Nanobody substitutions against an anti-anti-sigma factor

The target was the anti-anti-sigma factor of Orenia marismortui, possibly one domain of it: MVKELTLELPEELTIFTIYPFKEEVISKLEEKKNLIFDCYQVERLDAAGIQLLLSLEKTFLKEKISLKLDNISKEIEETFKLLGVNEILDYEMREE

The starting nanobody, numbered sequentially rather than by an antibody scheme: QVQLVESGGGVVQPGRSLRLSCAASGSISSIGIMGWYRQAPGKQRELVASITTSGGRTNYADSVKGRFTISRDNSKNTMYLQMNSLKPEDTAVYYCYARPRTITVRVLDEANNYWGQGTQVTVSS

The two are predicted to dock like this:
Amino acid sequence: MVKELTLELPEELTIFTIYPFKEEVISKLEEKKNLIFDCYQVERLDAAGIQLLLSLEKTFLKEKISLKLDNISKEIEETFKLLGVNEILDYEMREE
Amino acid sequence: QVQLVESGGGVVQPGRSLRLSCAASGSISSIGIMGWYRQAPGKQRELVASITTSGGRTNYADSVKGRFTISRDNSKNTMYLQMNSLKPEDTAVYYCYARPRTITVRVLDEANNYWGQGTQVTVSS
């Protein structure tokens, strides 16, 4: 049985906030838990934030930890598609 | 420390409307989400509607979409739930809630919510 951990993401995940975010995510990890990032509160997600998410997904995959993003807004999905990451990141859209 | 006070509940006939209010006080700047849960007798508490304080984005339970509207006033310390086309199944105690803003990352847990005392809404002939 694989356990899941759901983490609420901040309103801003950008070049100005990624280092504190990364440190907190690492500090909350438990072995063999799959992660869900709840994006309901996310207002701003820039290219640096997306690169961090890709880096985390790759790191977690090596540790056999899956990462899924939940409650992704339409605006964020459009950014994913523009940057070509919509086929790489595992995500579900926010109900509108 | 956040305090929430609901008002506006009552008894109405099916098809009528009510407007609930929730006044927030205390550390209001720390709130990232406000909203409403309801609990009918013998049932678990369920989310009705929520709104983000920063972007004003809303979320509604399927059972109330198109009938209920959540909003905040210009002062941003009072939230409203407009309930139109009320049905007997909407009968419940309605609780205002607030969830702290997520600054870096937080484990999702309803224990982090602030709660009001509840206001009764009864829809009956």
């Amino acid at each position: 049985m694989v356990k899941e951990l759901t983490l609420e993401l901040p309103e801003e995940l950008t070049i100005f906030t990624i280092y504190p975010f990364k440190e907190e995510v690492i500090s909350k990890l438990e072995e063999k838990k799959n992660l869900i990032f709840d994006c309901y509160q996310v207002e701003r997600l820039d290219a640096a934030g997306i690169q961090l998410l890709l880096s985390l997904e790759k790191t977690f995959l090596k540790e056999k930890i899956s990462l899924k993003l939940d409650n992704i807004s339409k605006e964020i999905e459009e950014t994913f598609k523009l940057l070509g990451v919509n086929e790489i990141l595992d995500y579900e859209m926010r109900e509108e | 420390q956040v305090q929430l006070v609901e008002s506006g509940g009552g008894v109405v006939q099916p098809g009528r409307s009510l407007r609930l209010s929730c006044a927030a006080s205390g550390s209001i700047s720390s709130i990232g989400i406000m909203g409403w849960y309801r609990q009918a007798p013998g049932k678990q508490r369920e989310l009705v509607a929520s709104i983000t304080t920063s972007g004003g984005r809303t979320n509604y339970a399927d059972s109330v979409k198109g009938r209920f509207t959540i909003s905040r006033d210009n002062s941003k310390n009072t939230m409203y739930l407009q309930m139109n086309s009320l049905k007997p199944e909407d009968t419940a105690v309605y609780y205002c809630y607030a969830r702290p803003r997520t600054i870096t990352v937080r484990v999702l847990d309803e224990a982090n919510n602030y709660w009001g005392q509840g206001t009764q809404v009864t829809v009956s002939s």

All structures and binding effects here are computed predictions, and none is an experimental finding.

The first variant made I51S and L108P in the binder. Ile51 had only grazed target Tyr40, while Leu108 in CDR3 had packed against target Thr6 and Glu8 and shared a backbone hydrogen bond with Thr6. The predicted call was sharply reduced binding. No reliable pose emerged, perhaps because proline lacks the amide hydrogen used in strand pairing.

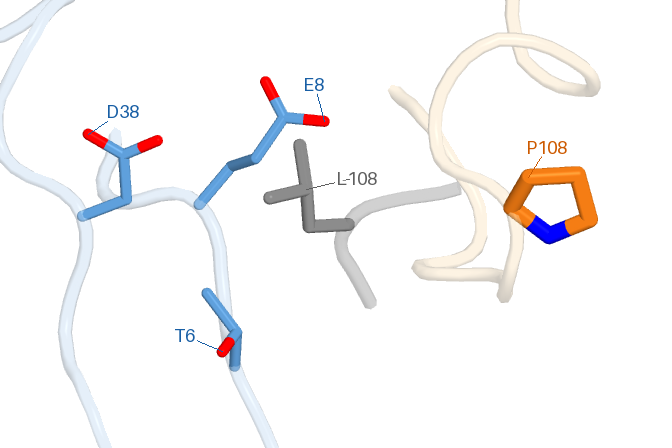
L108P overlaid on the starting pose near target Thr6, Glu8 and Asp38, with the old side chain gray, the new one orange and target residues blue. The close-ups each come from a single predicted structure, whose polar contacts are dashed; a bond that most other predictions lack is treated as absent in the text.

S54I came with L108G, again replacing that leucine. Ser54 in CDR2 had hydrogen-bonded to target Glu11 and rested on Glu43. This binder was a far weaker predicted hit than the incumbent, still the starting design. It had no dependable pose; glycine may have loosened CDR3, or isoleucine may have suited the acidic patch poorly.

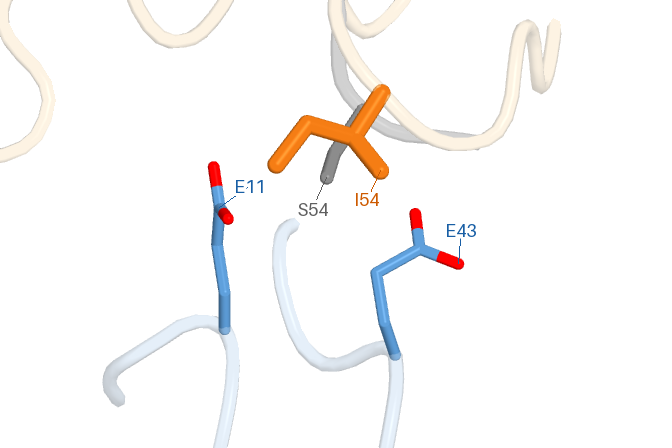
S54I overlaid on the starting pose, with target Glu11 and Glu43.

S54F replaced the same serine, alongside T104D in CDR3, where threonine had packed on target Pro20 and Glu24. The pair probably left the binder holding much less tightly, according to the prediction. The complex was unresolved, but an aspartate beside target Glu24 would invite repulsion.

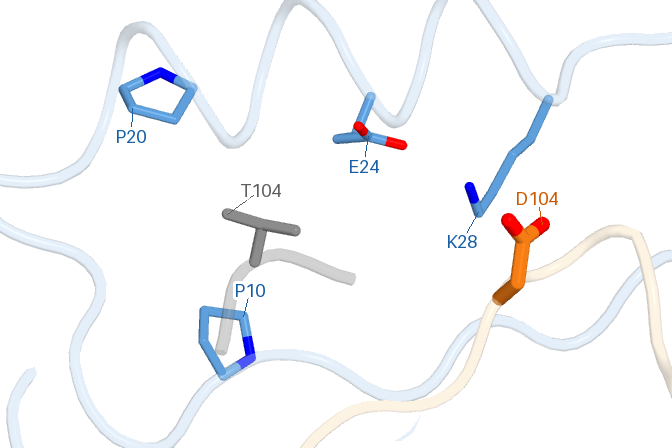
T104D overlaid on the starting pose, with target Pro20 and Glu24.

S50R, S54E and R99Y replaced a hydrogen bond to target Tyr40, the serine beside Glu11 and Glu43, and a salt bridge to Glu8, respectively. Predicted affinity worsened greatly. Without a credible pose the cause was unclear, though losing Arg99 and adding a glutamate both seemed ill-suited to an acidic surface.

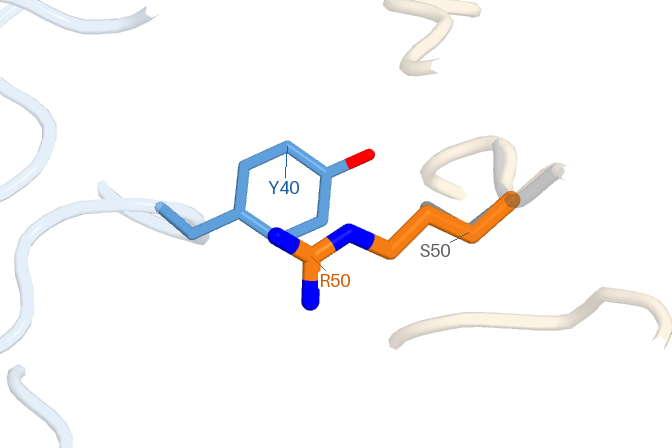
S50R overlaid on the starting pose, with target Tyr40.

G55N, P100S and R101H came next. The backbones of binder Gly55 and Pro100 had hydrogen-bonded to target Glu43 and Gln41, respectively, and Arg101 had lain against Glu11. The variant looked like a much worse binder in the model, which could not place it with confidence. Glycine and proline may have set loop shapes that those bonds needed.

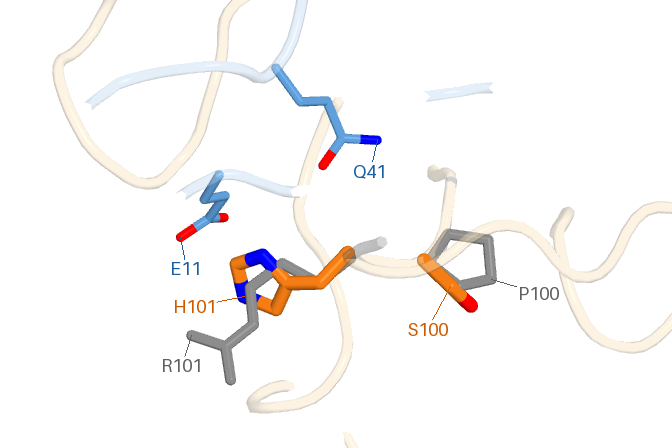
R101H and P100S overlaid on the starting pose, with target Glu11 and Gln41.

I103V, at a residue that just brushed target Pro10, was paired with T104D, at the threonine against Pro20 and Glu24. The variant was predicted to engage the target far less strongly and had no settled pose. Aspartate was again a suspect, though it was never tested alone.

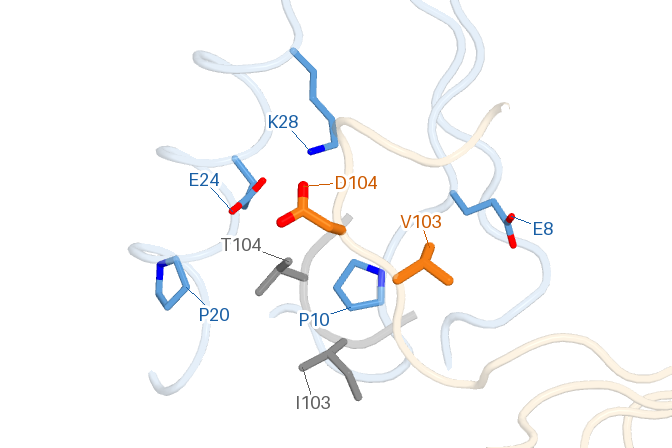
T104D and I103V overlaid on the starting pose, with target Pro10, Pro20 and Glu24.

I33V and T102A trimmed two side chains. Ile33 in CDR1 had packed on target Tyr40 and Gln41. Thr102 in CDR3 had packed on target Glu8, Leu9 and Pro10 and bonded to Gln41 through both backbone and side chain. The predicted call was enhanced binding, and this became the incumbent. Val33 kept the same partners. Ala102 gave up Leu9 and the side-chain bond, but packed on Gln41 and gained a backbone hydrogen bond with target Glu11. Binder Ser50 added backbone bonding and packing with Tyr40, while Ser54 lost its bond to Glu11. Smaller side chains may have let the backbone settle closer, though neither substitution was isolated.

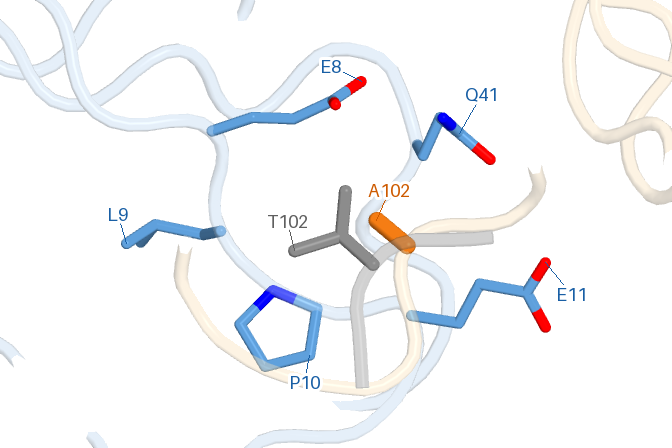
T102A with target Glu8, Leu9, Pro10, Glu11 and Gln41.

T104I and R106K were made on this incumbent, where Thr104 only skimmed target Glu8 and Pro10, and Arg106 held Glu8 by a backbone bond, packing and a salt bridge. The result was a far weaker predicted hit. Ile104 packed on target Pro20, Phe21 and Glu24, but Lys106 lacked the salt bridge. Binder Pro100 also lost its bond to Gln41, and Ala102 its bond to Glu11. The extra hydrophobic contact apparently did not repay these losses.

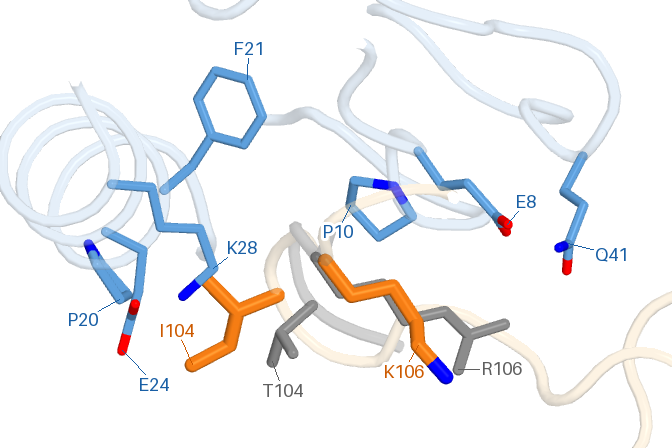
R106K and T104I with target Glu8, Pro20, Phe21 and Glu24.

S54G, V107Y and N112Y followed. Ser54 had rested on target Glu43, Val107 had packed on Leu5, Leu7 and Lys28, and Asn112 had made no lasting contact. In the model, the set probably left the binder holding more tightly, and it became the incumbent with Val33 and Ala102 retained. Tyr107 kept valine's partners and hydrogen-bonded to the backbone of target Lys28, while binder Val105 gained a backbone bond to that lysine. Gly54 hardly met the target, and Tyr112 had no consistent contact. Tyrosine's ring and hydroxyl offered the likeliest explanation at 107, but the other substitutions may have contributed.

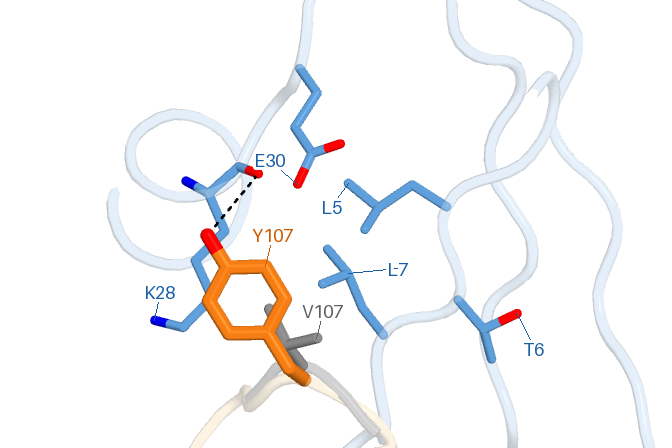
V107Y with target Leu5, Leu7 and Lys28.

G54Y, N59G and R99D altered the glycine near target Glu43, an asparagine packed on Tyr40, and the arginine paired with Glu8. Predicted affinity fell steeply. No trustworthy pose remained, plausibly in part because Asp99 put like charge opposite Glu8.

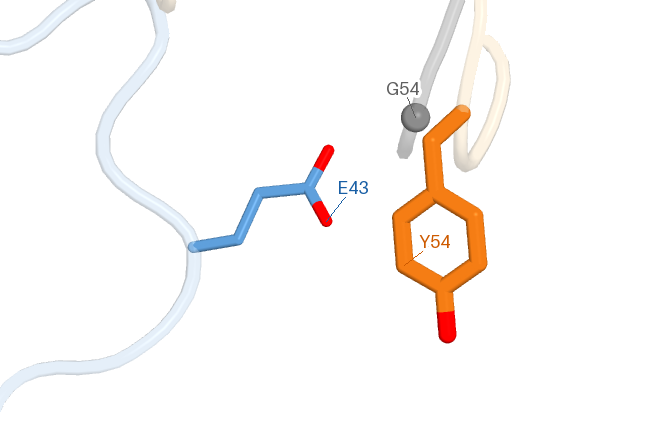
G54Y overlaid on the incumbent's pose, with target Glu43.

R99Y, I103L and Y107M changed the partner of target Glu8, a marginal contact with Pro10 and Glu11, and the tyrosine against Leu5, Leu7 and Lys28. The variant looked like a far worse binder in the prediction. Its placement was uncertain, and neither Tyr99 nor Met107 could have reproduced the earlier salt bridge or hydroxyl bond.

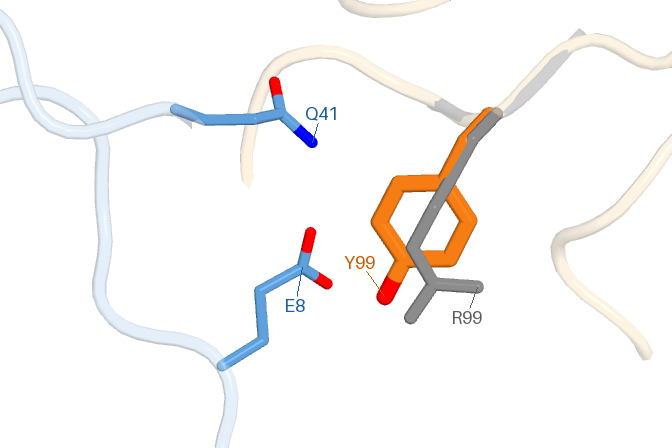
R99Y overlaid on the incumbent's pose, with target Glu8 and Gln41.

R57Y, T104V and L108G were combined. Arg57 in CDR2 had hydrogen-bonded to the backbones of target Cys39, Tyr40 and Asn71 and packed on Tyr40 and Ser73. Thr104 had touched target Glu24, and Leu108 had bonded to Thr6 and packed on Thr6, Glu8 and Asp38. Modelled engagement was much weaker than the incumbent's, with no firm pose. Tyrosine probably could not match arginine's spread of hydrogen-bond donors.

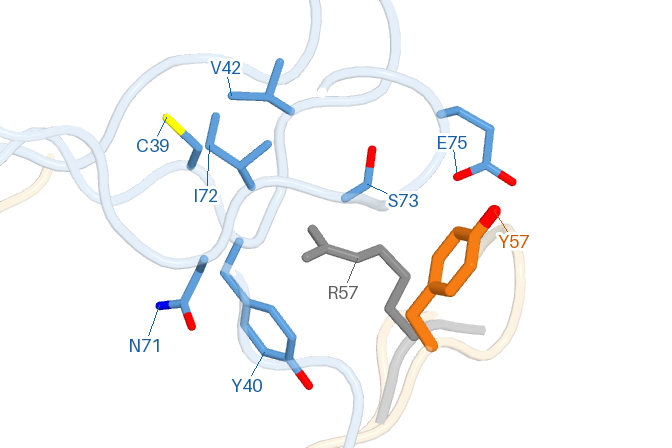
R57Y overlaid on the incumbent's pose, with target Cys39, Tyr40, Asn71 and Ser73.

G32P changed a CDR1 glycine at the fringe of target Gln41, and R99E reversed the charge facing Glu8. The predicted call was greatly reduced binding. No pose was convincing; charge repulsion or a proline-distorted loop could each have been responsible.

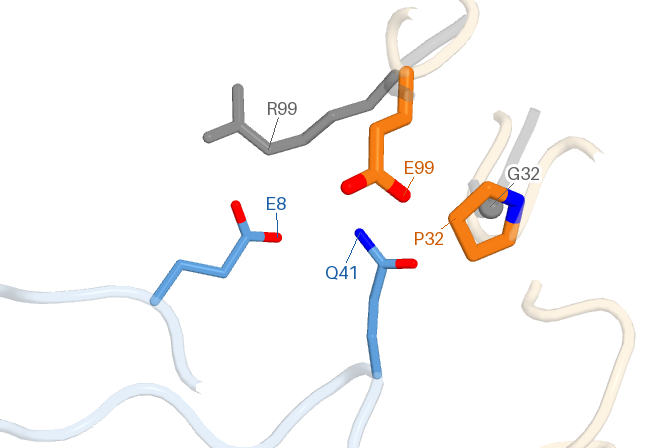
R99E and G32P overlaid on the incumbent's pose, with target Glu8 and Gln41.

R99H, Y107I and L108N replaced the CDR3 side chains holding target Glu8, the Leu5 and Leu7 patch, and Thr6. This was a much weaker predicted hit, again without a secure pose. Histidine, shorter and mostly neutral, was probably a poor stand-in for arginine, and asparagine offered little hydrophobic surface.

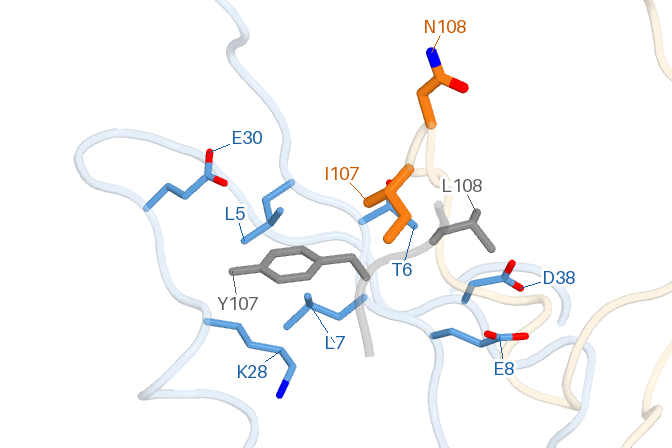
Y107I and L108N overlaid on the incumbent's pose, with target Leu5, Thr6, Leu7 and Lys28.

P100E came with the reversion A102T. Both old residues had made backbone bonds to target Gln41, and Ala102 had also bonded to Glu11. The pair probably left the binder holding far less tightly, as modelled. Those bonds survived and Thr102 regained its earlier contacts, but binder Arg57 lost its bond to Asn71 and Val105 its bond to Lys28. Local contacts did not explain the drop, although Glu100 may have cost rigidity and added unwelcome charge.

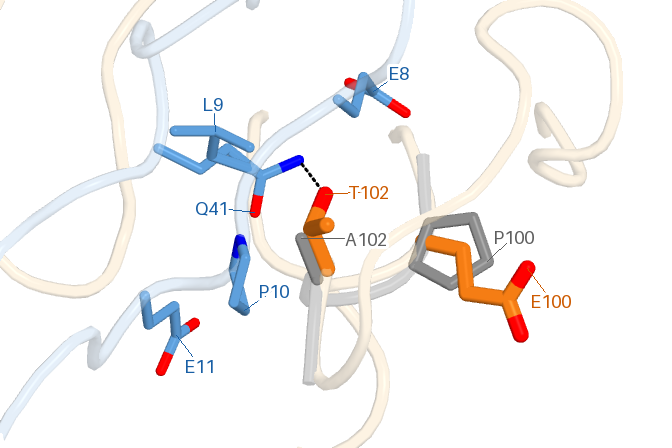
A102T and P100E with target Glu8, Leu9, Glu11 and Gln41.

R57S and T104R replaced the arginine bonded around target Tyr40 and the threonine on Glu24. Predicted affinity worsened greatly, and no reliable complex formed. Serine was probably too short to reach the same backbone groups, and any attraction of Arg104 to Glu24 did not compensate.

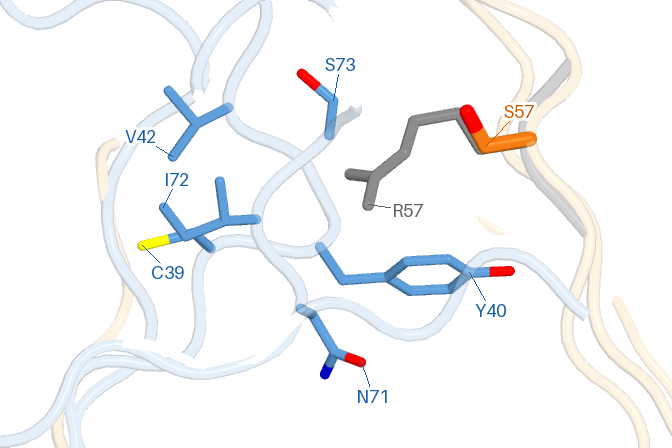
R57S overlaid on the incumbent's pose, with target Cys39, Tyr40 and Asn71.

G32S, G55N and L108F changed the glycine near target Gln41, the glycine bonded to Glu43, and the leucine across Thr6, Glu8 and Asp38. The variant looked like a much worse binder in the model. Ser32 bonded to Gln41, but binder Val33 and Ala102 stopped packing there, suggesting displacement. Asn55 lost the Glu43 bond, and Phe108 kept only its contacts with Thr6.

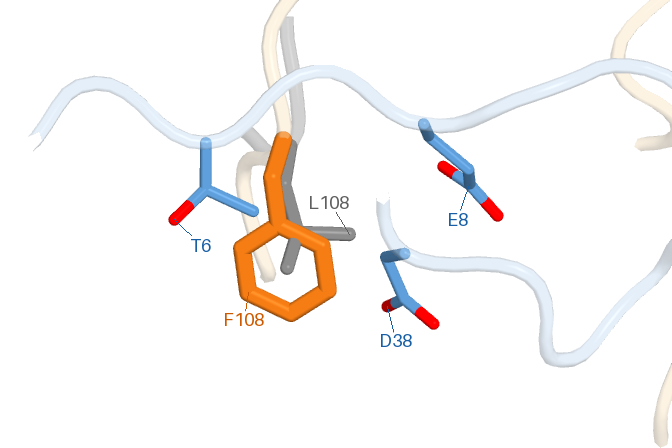
L108F with target Thr6, Glu8 and Asp38.

S50I, Y107I and L108F replaced the serine bonded to target Tyr40, the tyrosine bonded to Lys28, and that same leucine. The variant was predicted to engage the target less strongly than the incumbent. Both isoleucines kept their packing but lost the hydrogen bonds, and Phe108 again touched only Thr6. Binder Arg57 traded some Tyr40 and Asn71 contacts for a salt bridge with Glu43, close to the like-charged target Arg94. Packing alone seemed insufficient at 50 and 107.

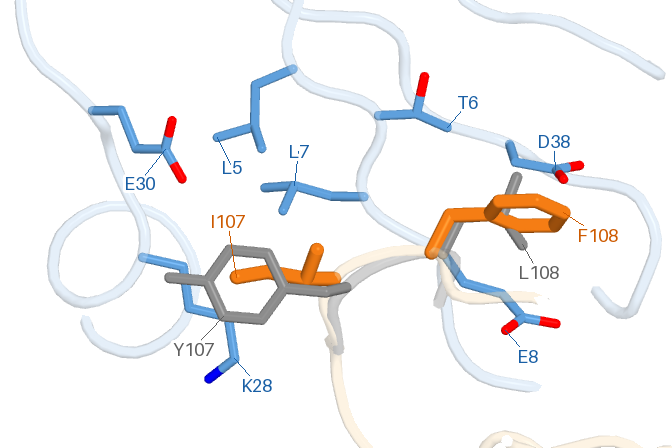
Y107I and L108F with target Leu5, Thr6, Leu7 and Lys28.

T52K, R101N and L108I altered a threonine packed on target Tyr40, an arginine salt-bridged to Glu11, and the leucine bonded to Thr6. The predicted call was sharply reduced binding. Lys52 left Tyr40 for a salt bridge with Glu43, and binder Gly55 lost its bond there. Asn101 scarcely reached Glu11. Ile108 kept the packing without the backbone bond, perhaps because its branching shifted the main chain.

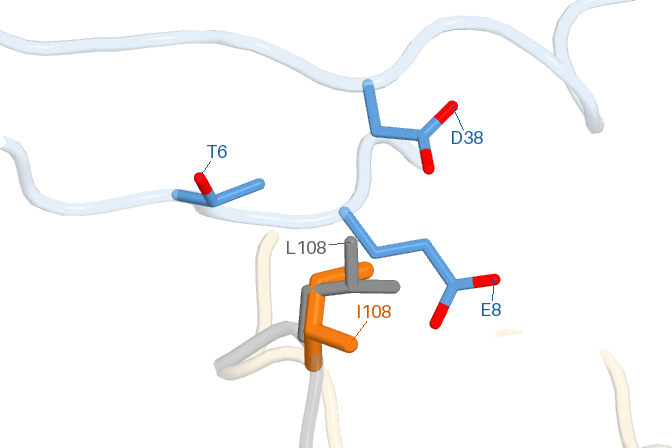
L108I with target Thr6, Glu8 and Asp38.

The best design carried I33V, S54G, T102A, V107Y and N112Y, and was predicted to bind far better than the start, with a confidently modelled interface: QVQLVESGGGVVQPGRSLRLSCAASGSISSIGVMGWYRQAPGKQRELVASITTGGGRTNYADSVKGRFTISRDNSKNTMYLQMNSLKPEDTAVYYCYARPRAITVRYLDEAYNYWGQGTQVTVSS

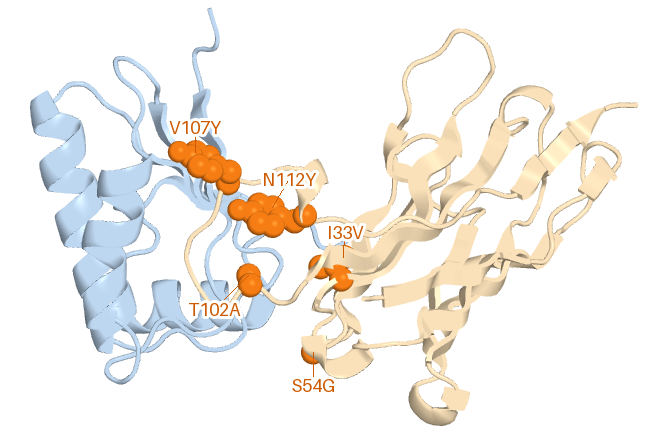
The final complex, with the target pale blue, the binder pale orange and the side chains that differ from the start as orange spheres.

The predictions favored a CDR3 paired with the target's Thr6 to Glu8 strand through the backbones of binder Arg106 and Leu108, with leucine preferred at 108. They favored arginines at 99 and 106 for target Glu8 and at 101 for Glu11. Binder Val105 covered target Leu7, Phe21, Glu24 and Val25, beside a Tyr107 that could both pack and hydrogen-bond. Around target Tyr40, Gln41 and Glu43, they favored binder Val33, Ser50, Thr52, Arg57 and Asn59, with Gly55, Pro100 and a small Ala102 supplying backbone bonds.

The predictions argued against acidic residues facing the target's glutamates, bulk at binder positions 54 and 55, replacing Thr104, and trading hydrogen bonds for packing alone. Every substitution was tested in company, so these preferences remain inferences.